Substitutions in an antibody Fv modelled against a bacterial toxin

An aspartate on a β-strand of the target, a bacterial toxin, stood out in the binding site: the starting Fv met it with arginine and phenylalanine side chains from its heavy chain. All structures here were computed, and changes in binding reflect a model's assessment of each interface rather than measurement.

Target: MYLAIKFSKSAFKHGITEADIRMAFDNVLYDERLDDSDGEEYINARFLLIGFDRNANLLEILYNIIDENTIKVFHAMKCRNIYLPRIKYKEN

Starting Fv: VH: QVQLQESGPGLVKPSETLSLTCTVSGGSVSDYNWSWIRQPPGKGLEWIGYISRFLRRAYNPSLKSRVTISVDTAKNQFSLNLNSVTAADTAVYYCARQGESDKGYNPVGPLLGVWGQGTPVTVSS VL: DIVMTQSPLSLPVTPGEPASMSCRSSQSIPEVLGLIFLDWYLQKPGQSPQLLIYLASNRASGVSDRFSGSGSGTNFTLKISRVEAEDVGVYYCMQYTQGSATFGPGTKVDIK

Co-folded model of the target and the binder:
Amino acid sequence: MYLAIKFSKSAFKHGITEADIRMAFDNVLYDERLDDSDGEEYINARFLLIGFDRNANLLEILYNIIDENTIKVFHAMKCRNIYLPRIKYKEN
Amino acid sequence: QVQLQESGPGLVKPSETLSLTCTVSGGSVSDYNWSWIRQPPGKGLEWIGYISRFLRRAYNPSLKSRVTISVDTAKNQFSLNLNSVTAADTAVYYCARQGESDKGYNPVGPLLGVWGQGTPVTVSS
Amino acid sequence: DIVMTQSPLSLPVTPGEPASMSCRSSQSIPEVLGLIFLDWYLQKPGQSPQLLIYLASNRASGVSDRFSGSGSGTNFTLKISRVEAEDVGVYYCMQYTQGSATFGPGTKVDIK
């Protein structure tokens, strides 16, 4: 059962293409639920995903989970430096 | 120290559903991503799929139409359902933690660093 | 779809001597922030697989410094500087990009 990805208009505001967003979902480095601190009132929780496209560009993506098979992306842009510490990769 | 143990029936009839459970100890099932891997007799490893801690799922394309992975937070378990099995589904099935432990996020590091002991499943009449 | 191949598929070894095996991907494995998403796993006889090398060149906790991993792009190498009897088993490389993990077919290491 594959996840269907839908896009709102706002997902493209920063010039990231649908193809690059889909690629980032195949190359996830970080995923976080943003709206879980206040409990039950968040029916459509927002999620942050950091992933990369085939040129190794890091993307930050915000999405909602609509149902068990569908997400809706509403924000995508080049990953801002404030998020890089969250990836916390190990050095050689 | 997260520890994983597979459980389920060792024998399944063709056309039926294979159902396996992985019990998590030493950590919460809600804190990590989880995966299933299988190994047919005398053959290599095949990744089946994973479920993220936010319940996003991804499955091996060759199995996707027959696979469901789910989580039971109350029992601290995650599970595999594989529908419509045939003899080709005979294998040892492993559960594994996909990613590393982190207090609030999944750092980039070892992908499959924690494995269960494996449970053999035979598909036969 | 990324296809992983390994060479040789069978590697007879003599204890005390070096050994080397390779892993090749059908597509380049990207390098992101210095990270290369390729692992090596060892499955000893009768055991579950265990992580040996992660992110192409990092030894997992408790793994002997006799093991080293290297490579980039489509070509990756695992070396054992001095083989010991406990090194017997099947060595799998695995890439984990493109929404899934893909194992190579394995290199079976046996004592001659």

Numbering is sequential along each chain. H: and L: mark the binder's heavy and light chains, and target residues have no prefix. Initially, CDR-H2 engaged that aspartate, D31, while CDR-H3 lay against L29 and Y30, CDR-L1 covered F52, L58 and Y89, and CDR-L3 hydrogen-bonded to D26 and N27. Each mutant was made from and compared with the working design, the best up to that point.

(1) H:F54Y+H:N106Y altered two loops. H:F54 in CDR-H2 had rested against D31, E32, R33 and F47, while H:N106 in CDR-H3 had grazed L29, Y30 and I87. Predicted affinity decreased sharply, and the model could not place the mutant reliably. Both substitutions added bulk, but their effects could not be separated here.

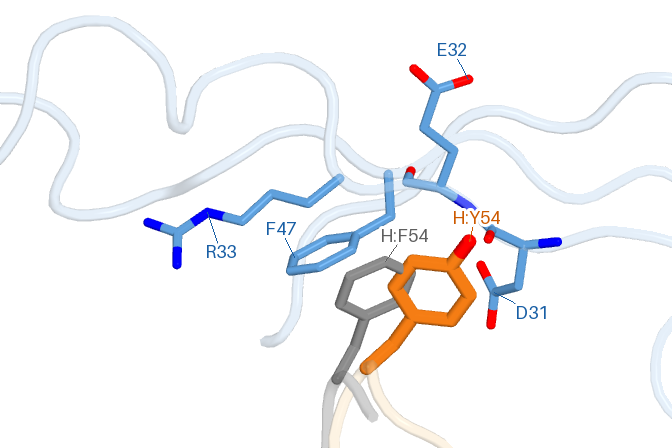
H:F54Y overlaid on the earlier pose near D31, E32, R33 and F47, with the old side chain gray, the new one orange and target residues blue. Dashes in these pictures mark polar contacts in a single prediction; the text goes by what most predictions agree on, which may be fewer bonds.

(2) In H:Y105G+H:P110T+L:Y54F, H:Y105 had lain against Y30, H:P110 had brushed K90, and framework residue L:Y54 had leaned on K90. Introducing these substitutions greatly reduced predicted affinity, leaving no dependable binding mode. Gaining a glycine while losing a proline may have made CDR-H3 too flexible.

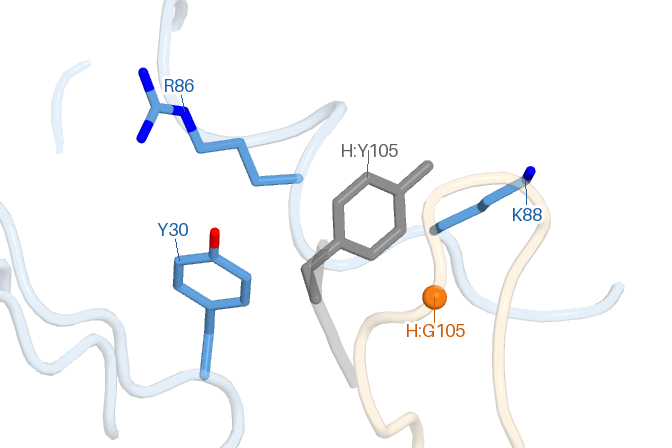
H:Y105G overlaid on the earlier pose near Y30, R86 and K88.

(3) H:Y105M+H:N106Y+H:V108S lay entirely in CDR-H3. H:Y105 had contacted Y30, H:N106 had skimmed L29, Y30 and I87, and H:V108 had touched L29 and Y89 and shared a backbone hydrogen bond with I87. The predicted effect on binding was positive, and this became the working design. H:Y106 now sat against L29, whereas H:M105 and H:S108 only grazed K90 and K88, respectively, and H:R56 lost its hold on Y63. An aromatic ring covering L29 was a plausible gain, although no substitution could be credited individually.

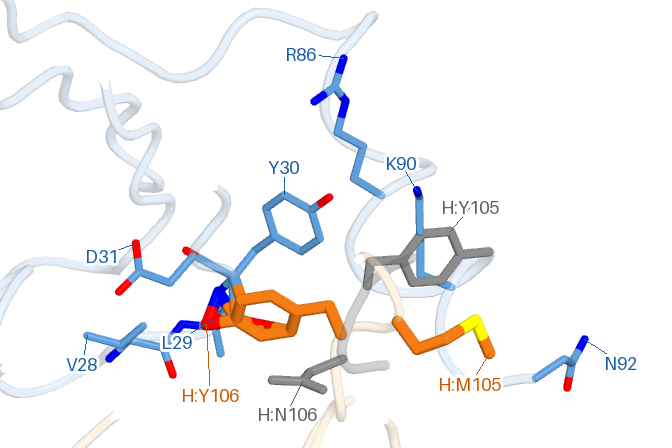
H:N106Y and H:Y105M with L29, Y30, D31 and K90.

(4) H:F54Y alone added a hydroxyl to the ring that lay against D31, E32, R33 and F47. Predicted affinity fell steeply relative to the working design, with no trustworthy pose. The niche probably had neither room nor a hydrogen-bond partner for the hydroxyl. This substitution could therefore have accounted for the result of mutant 1.

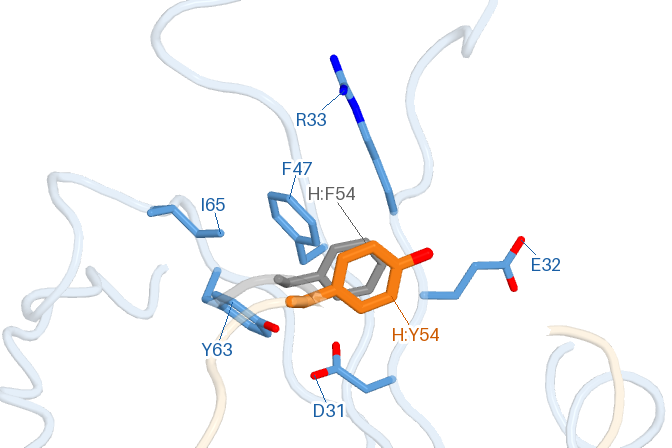
H:F54Y with D31, E32, R33, F47, Y63 and I65.

(5) H:R56Q+H:Y59V+L:F37L shortened three side chains. H:R56 had formed a salt bridge with D31 and touched L3 and F25, H:Y59 had contacted Y2, and L:F37 in CDR-L1 had covered L29 and F52. The model expected binding to fall markedly and did not settle on a complex. Lost charge pairing, reduced hydrophobic contact or both could have been responsible.

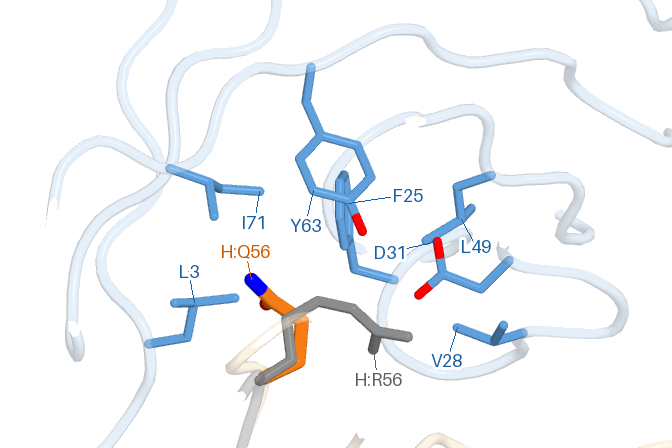
H:R56Q overlaid on the earlier pose near L3, F25, V28 and D31.

(6) H:R53N+H:L55V changed CDR-H2, where H:R53 had hydrogen-bonded to the D31 backbone and H:L55 had lightly touched E68. The pair seemed to hurt predicted binding badly, and the mutant's placement was uncertain. Asparagine lacks the reach and charge that suit arginine to this acidic strand, though the valine may also have contributed.

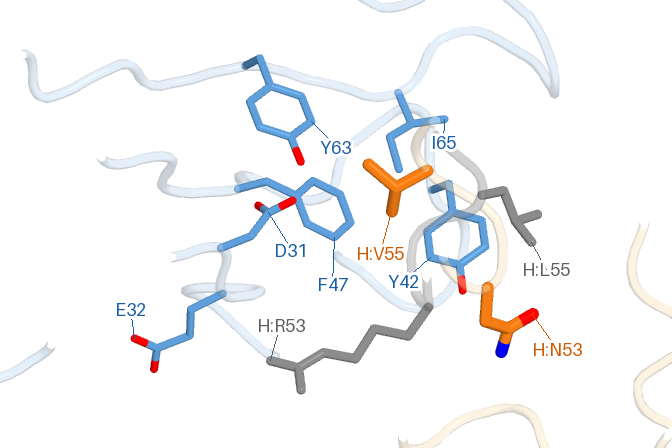
H:R53N and H:L55V overlaid on the earlier pose near D31, E32, Y42 and F47.

(7) In H:R57E+L:Y54L, H:R57 had made a salt bridge and a hydrogen bond with E68, and L:Y54 had grazed E91. Computed affinity decreased greatly, and no credible pose emerged. Reversing the charge opposite E68 could have turned attraction into repulsion, but this was not tested alone.

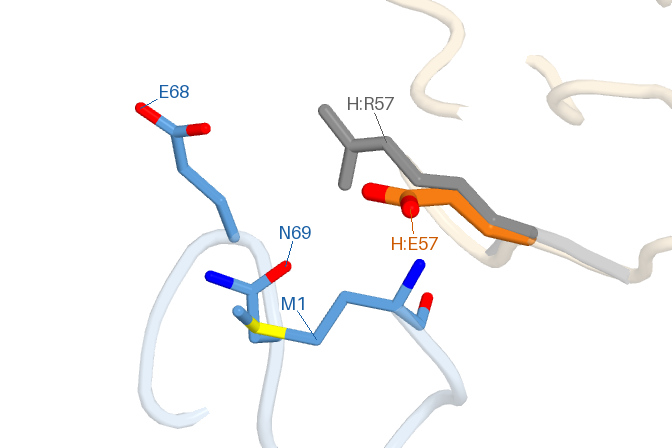
H:R57E overlaid on the earlier pose near M1, E68 and N69.

(8) H:S52A removed the hydroxyl from a CDR-H2 residue with no consistent target contact. Introducing it increased predicted affinity, and it was carried forward. The alanine also stayed off the target, but neighbouring H:R53 gained a salt bridge with D31. The benefit was presumably indirect, with a small shift in the loop presenting the arginine better.

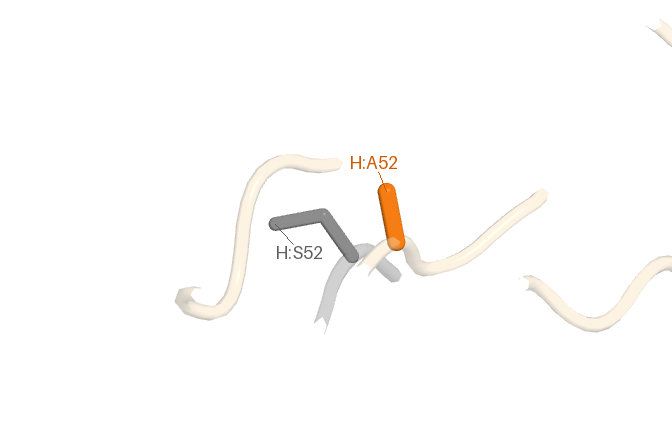
H:S52A, with no target residue close enough to be drawn.

(9) In H:R57Y+L:P30V+L:F37W, H:R57 had shared a backbone hydrogen bond with M1, L:P30 had touched F52, and L:F37 had contacted L29 and F52. The predicted effect was strongly negative, with no well-defined complex. Tryptophan may have crowded the hydrophobic patch, and losing proline may have loosened CDR-L1; the arginine replacement could not be excluded either.

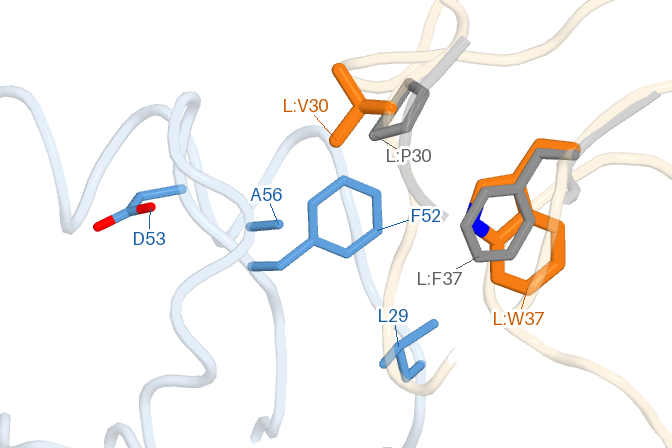
L:F37W and L:P30V overlaid on the earlier pose near L29, F52, D53 and A56.

(10) L:G99D replaced the CDR-L3 glycine whose backbone hydrogen-bonded to that of D26. Predicted affinity dropped far below that of the working design, and the model found no convincing placement. Such a close approach probably left little space for a side chain, least of all a carboxylate beside another aspartate.

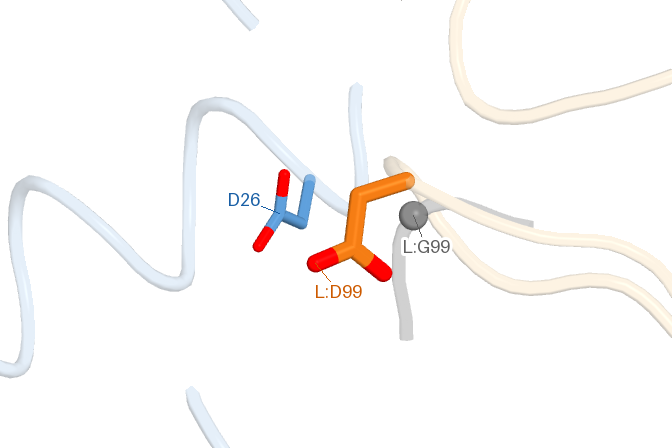
L:G99D overlaid on the earlier pose beside D26.

(11) In H:F54I+L:V32M+L:N58L, H:F54 had kept its contacts with D31, E32, R33 and F47 and hydrogen-bonded through its backbone to Y2. L:V32 had touched F52 and L58, while L:N58 had no regular partner. The model expected a large fall in binding and gave no reliable arrangement. Considered alongside mutant 4, this suggested a niche shaped for phenylalanine's flat, nonpolar ring, although the light-chain changes confounded the comparison.

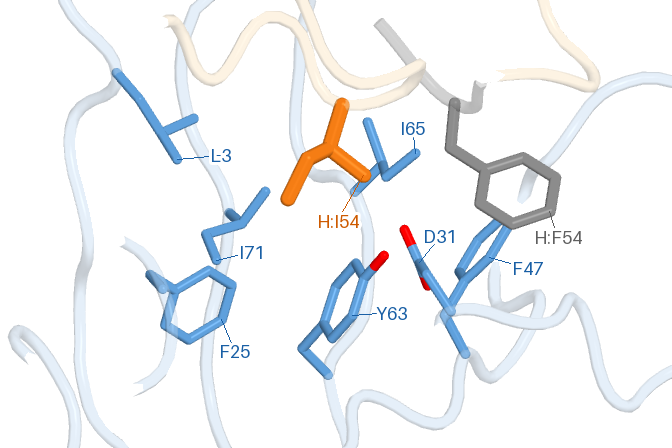
H:F54I with L3, F25, D31, F47 and Y63.

(12) L:F37I exchanged the ring spanning L29 and F52 for a branched aliphatic group. The change seemed to hurt predicted binding, though less severely than the preceding losses. L:I37 only brushed L29 and no longer reached F52. H:P107 also lost contact with L29, and a regained H:R57–E68 salt bridge did not compensate. Hydrophobicity alone was apparently insufficient without the ring's size and shape.

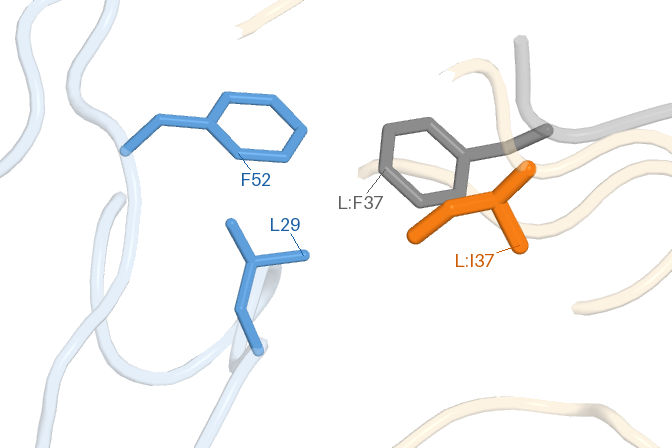
L:F37I with L29 and F52.

(13) L:V32F+L:G34K+L:G99Y enlarged three light-chain residues. L:V32 had contacted F52 and L58, L:G34 had no persistent contact, and L:G99 had bonded to the D26 backbone. Modelled affinity decreased sharply, and the binding mode was unresolved. Crowding at L:G99 would agree with mutant 10, but either CDR-L1 substitution might also have interfered.

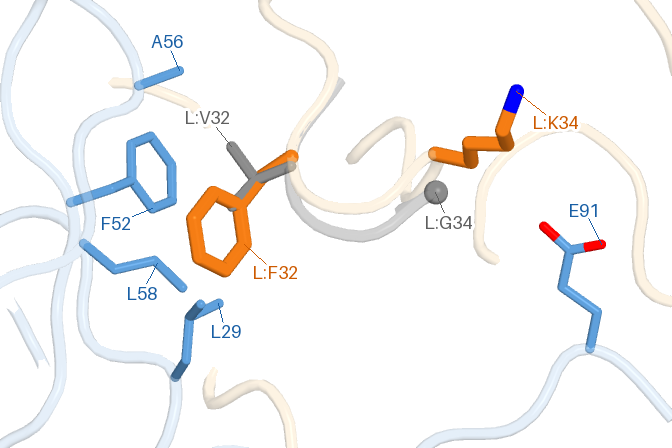
L:V32F and L:G34K overlaid on the earlier pose near L29, F52, A56 and L58.

(14) In H:L55P+H:S108Q, H:L55 had rested against Y42 and E68, and H:S108 had hydrogen-bonded to the V28 backbone. Introducing the pair lowered predicted affinity substantially. H:P55 contacted I65 instead, H:Q108 lay against K88, and L:L55 lost contact with Y89. Proline may have distorted CDR-H2, while the longer glutamine did not preserve the serine's bond.

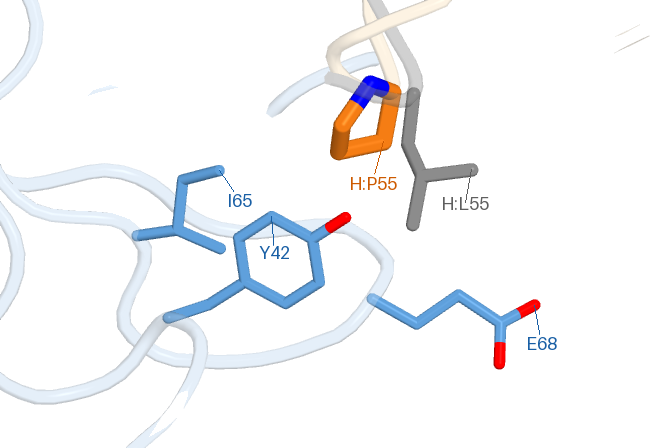
H:L55P with Y42, I65 and E68.

(15) H:M105Y+H:S108L changed CDR-H3, where H:M105 had grazed Y89 and H:S108 had bonded to the V28 backbone. The predicted effect on binding was positive, and the mutant became the working design. The restored H:Y105 hydrogen-bonded to D31, H:L108 settled against L29 and I87, and H:R56 gained contact with M1. A hydroxyl for the aspartate and a leucine for the aliphatic surface both made chemical sense, but their shares were unknown.

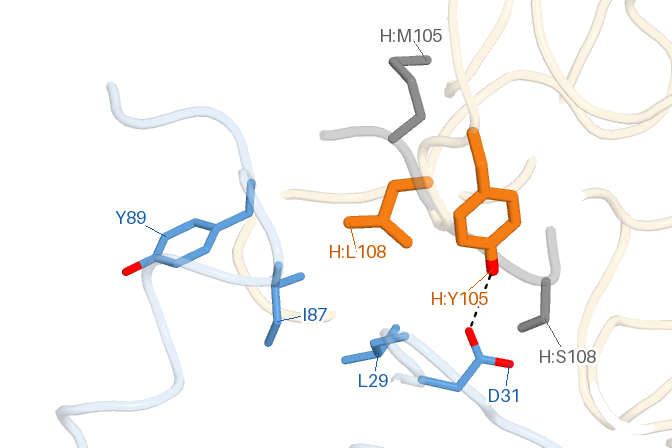
H:S108L and H:M105Y with L29, D31, I87 and Y89, the old binder overlaid on the new pose.

Mutant 15 was the best design overall, differing from the start by H:S52A+H:N106Y+H:V108L. Its predicted binding was far better than that of the starting Fv, and its interface was modelled with moderate confidence.

Final Fv: VH: QVQLQESGPGLVKPSETLSLTCTVSGGSVSDYNWSWIRQPPGKGLEWIGYIARFLRRAYNPSLKSRVTISVDTAKNQFSLNLNSVTAADTAVYYCARQGESDKGYYPLGPLLGVWGQGTPVTVSS VL: DIVMTQSPLSLPVTPGEPASMSCRSSQSIPEVLGLIFLDWYLQKPGQSPQLLIYLASNRASGVSDRFSGSGSGTNFTLKISRVEAEDVGVYYCMQYTQGSATFGPGTKVDIK

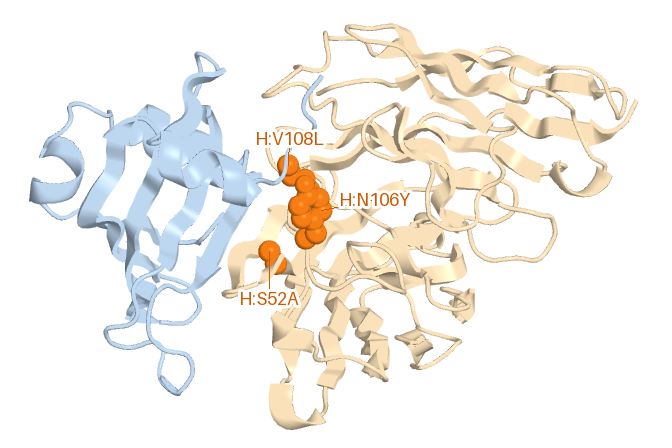
The whole final complex, with the target pale blue, the binder pale orange and side chains that differ from the start as orange spheres.

The predictions favored a binder that met D31 with positive charge and hydrogen-bond donors, supplied by H:R53 and H:Y105, with alanine at H:52 apparently helping indirectly. The hydrophobic surface of L29, F52, L58, I87 and Y89 was best served by H:L108 and the nonpolar residues of CDR-L1, with H:Y106 against nearby K88. The clearest preferences, each supported by a single substitution, were phenylalanine at H:54 against D31–R33 and F47, phenylalanine at L:37 across L29 and F52, and glycine at L:99 beside D26. The predictions argued against tyrosine, isoleucine and aspartate at those positions, respectively. On weaker evidence from combined substitutions, they also disfavored removing the arginines at H:53, H:56 and H:57 or placing proline at H:55.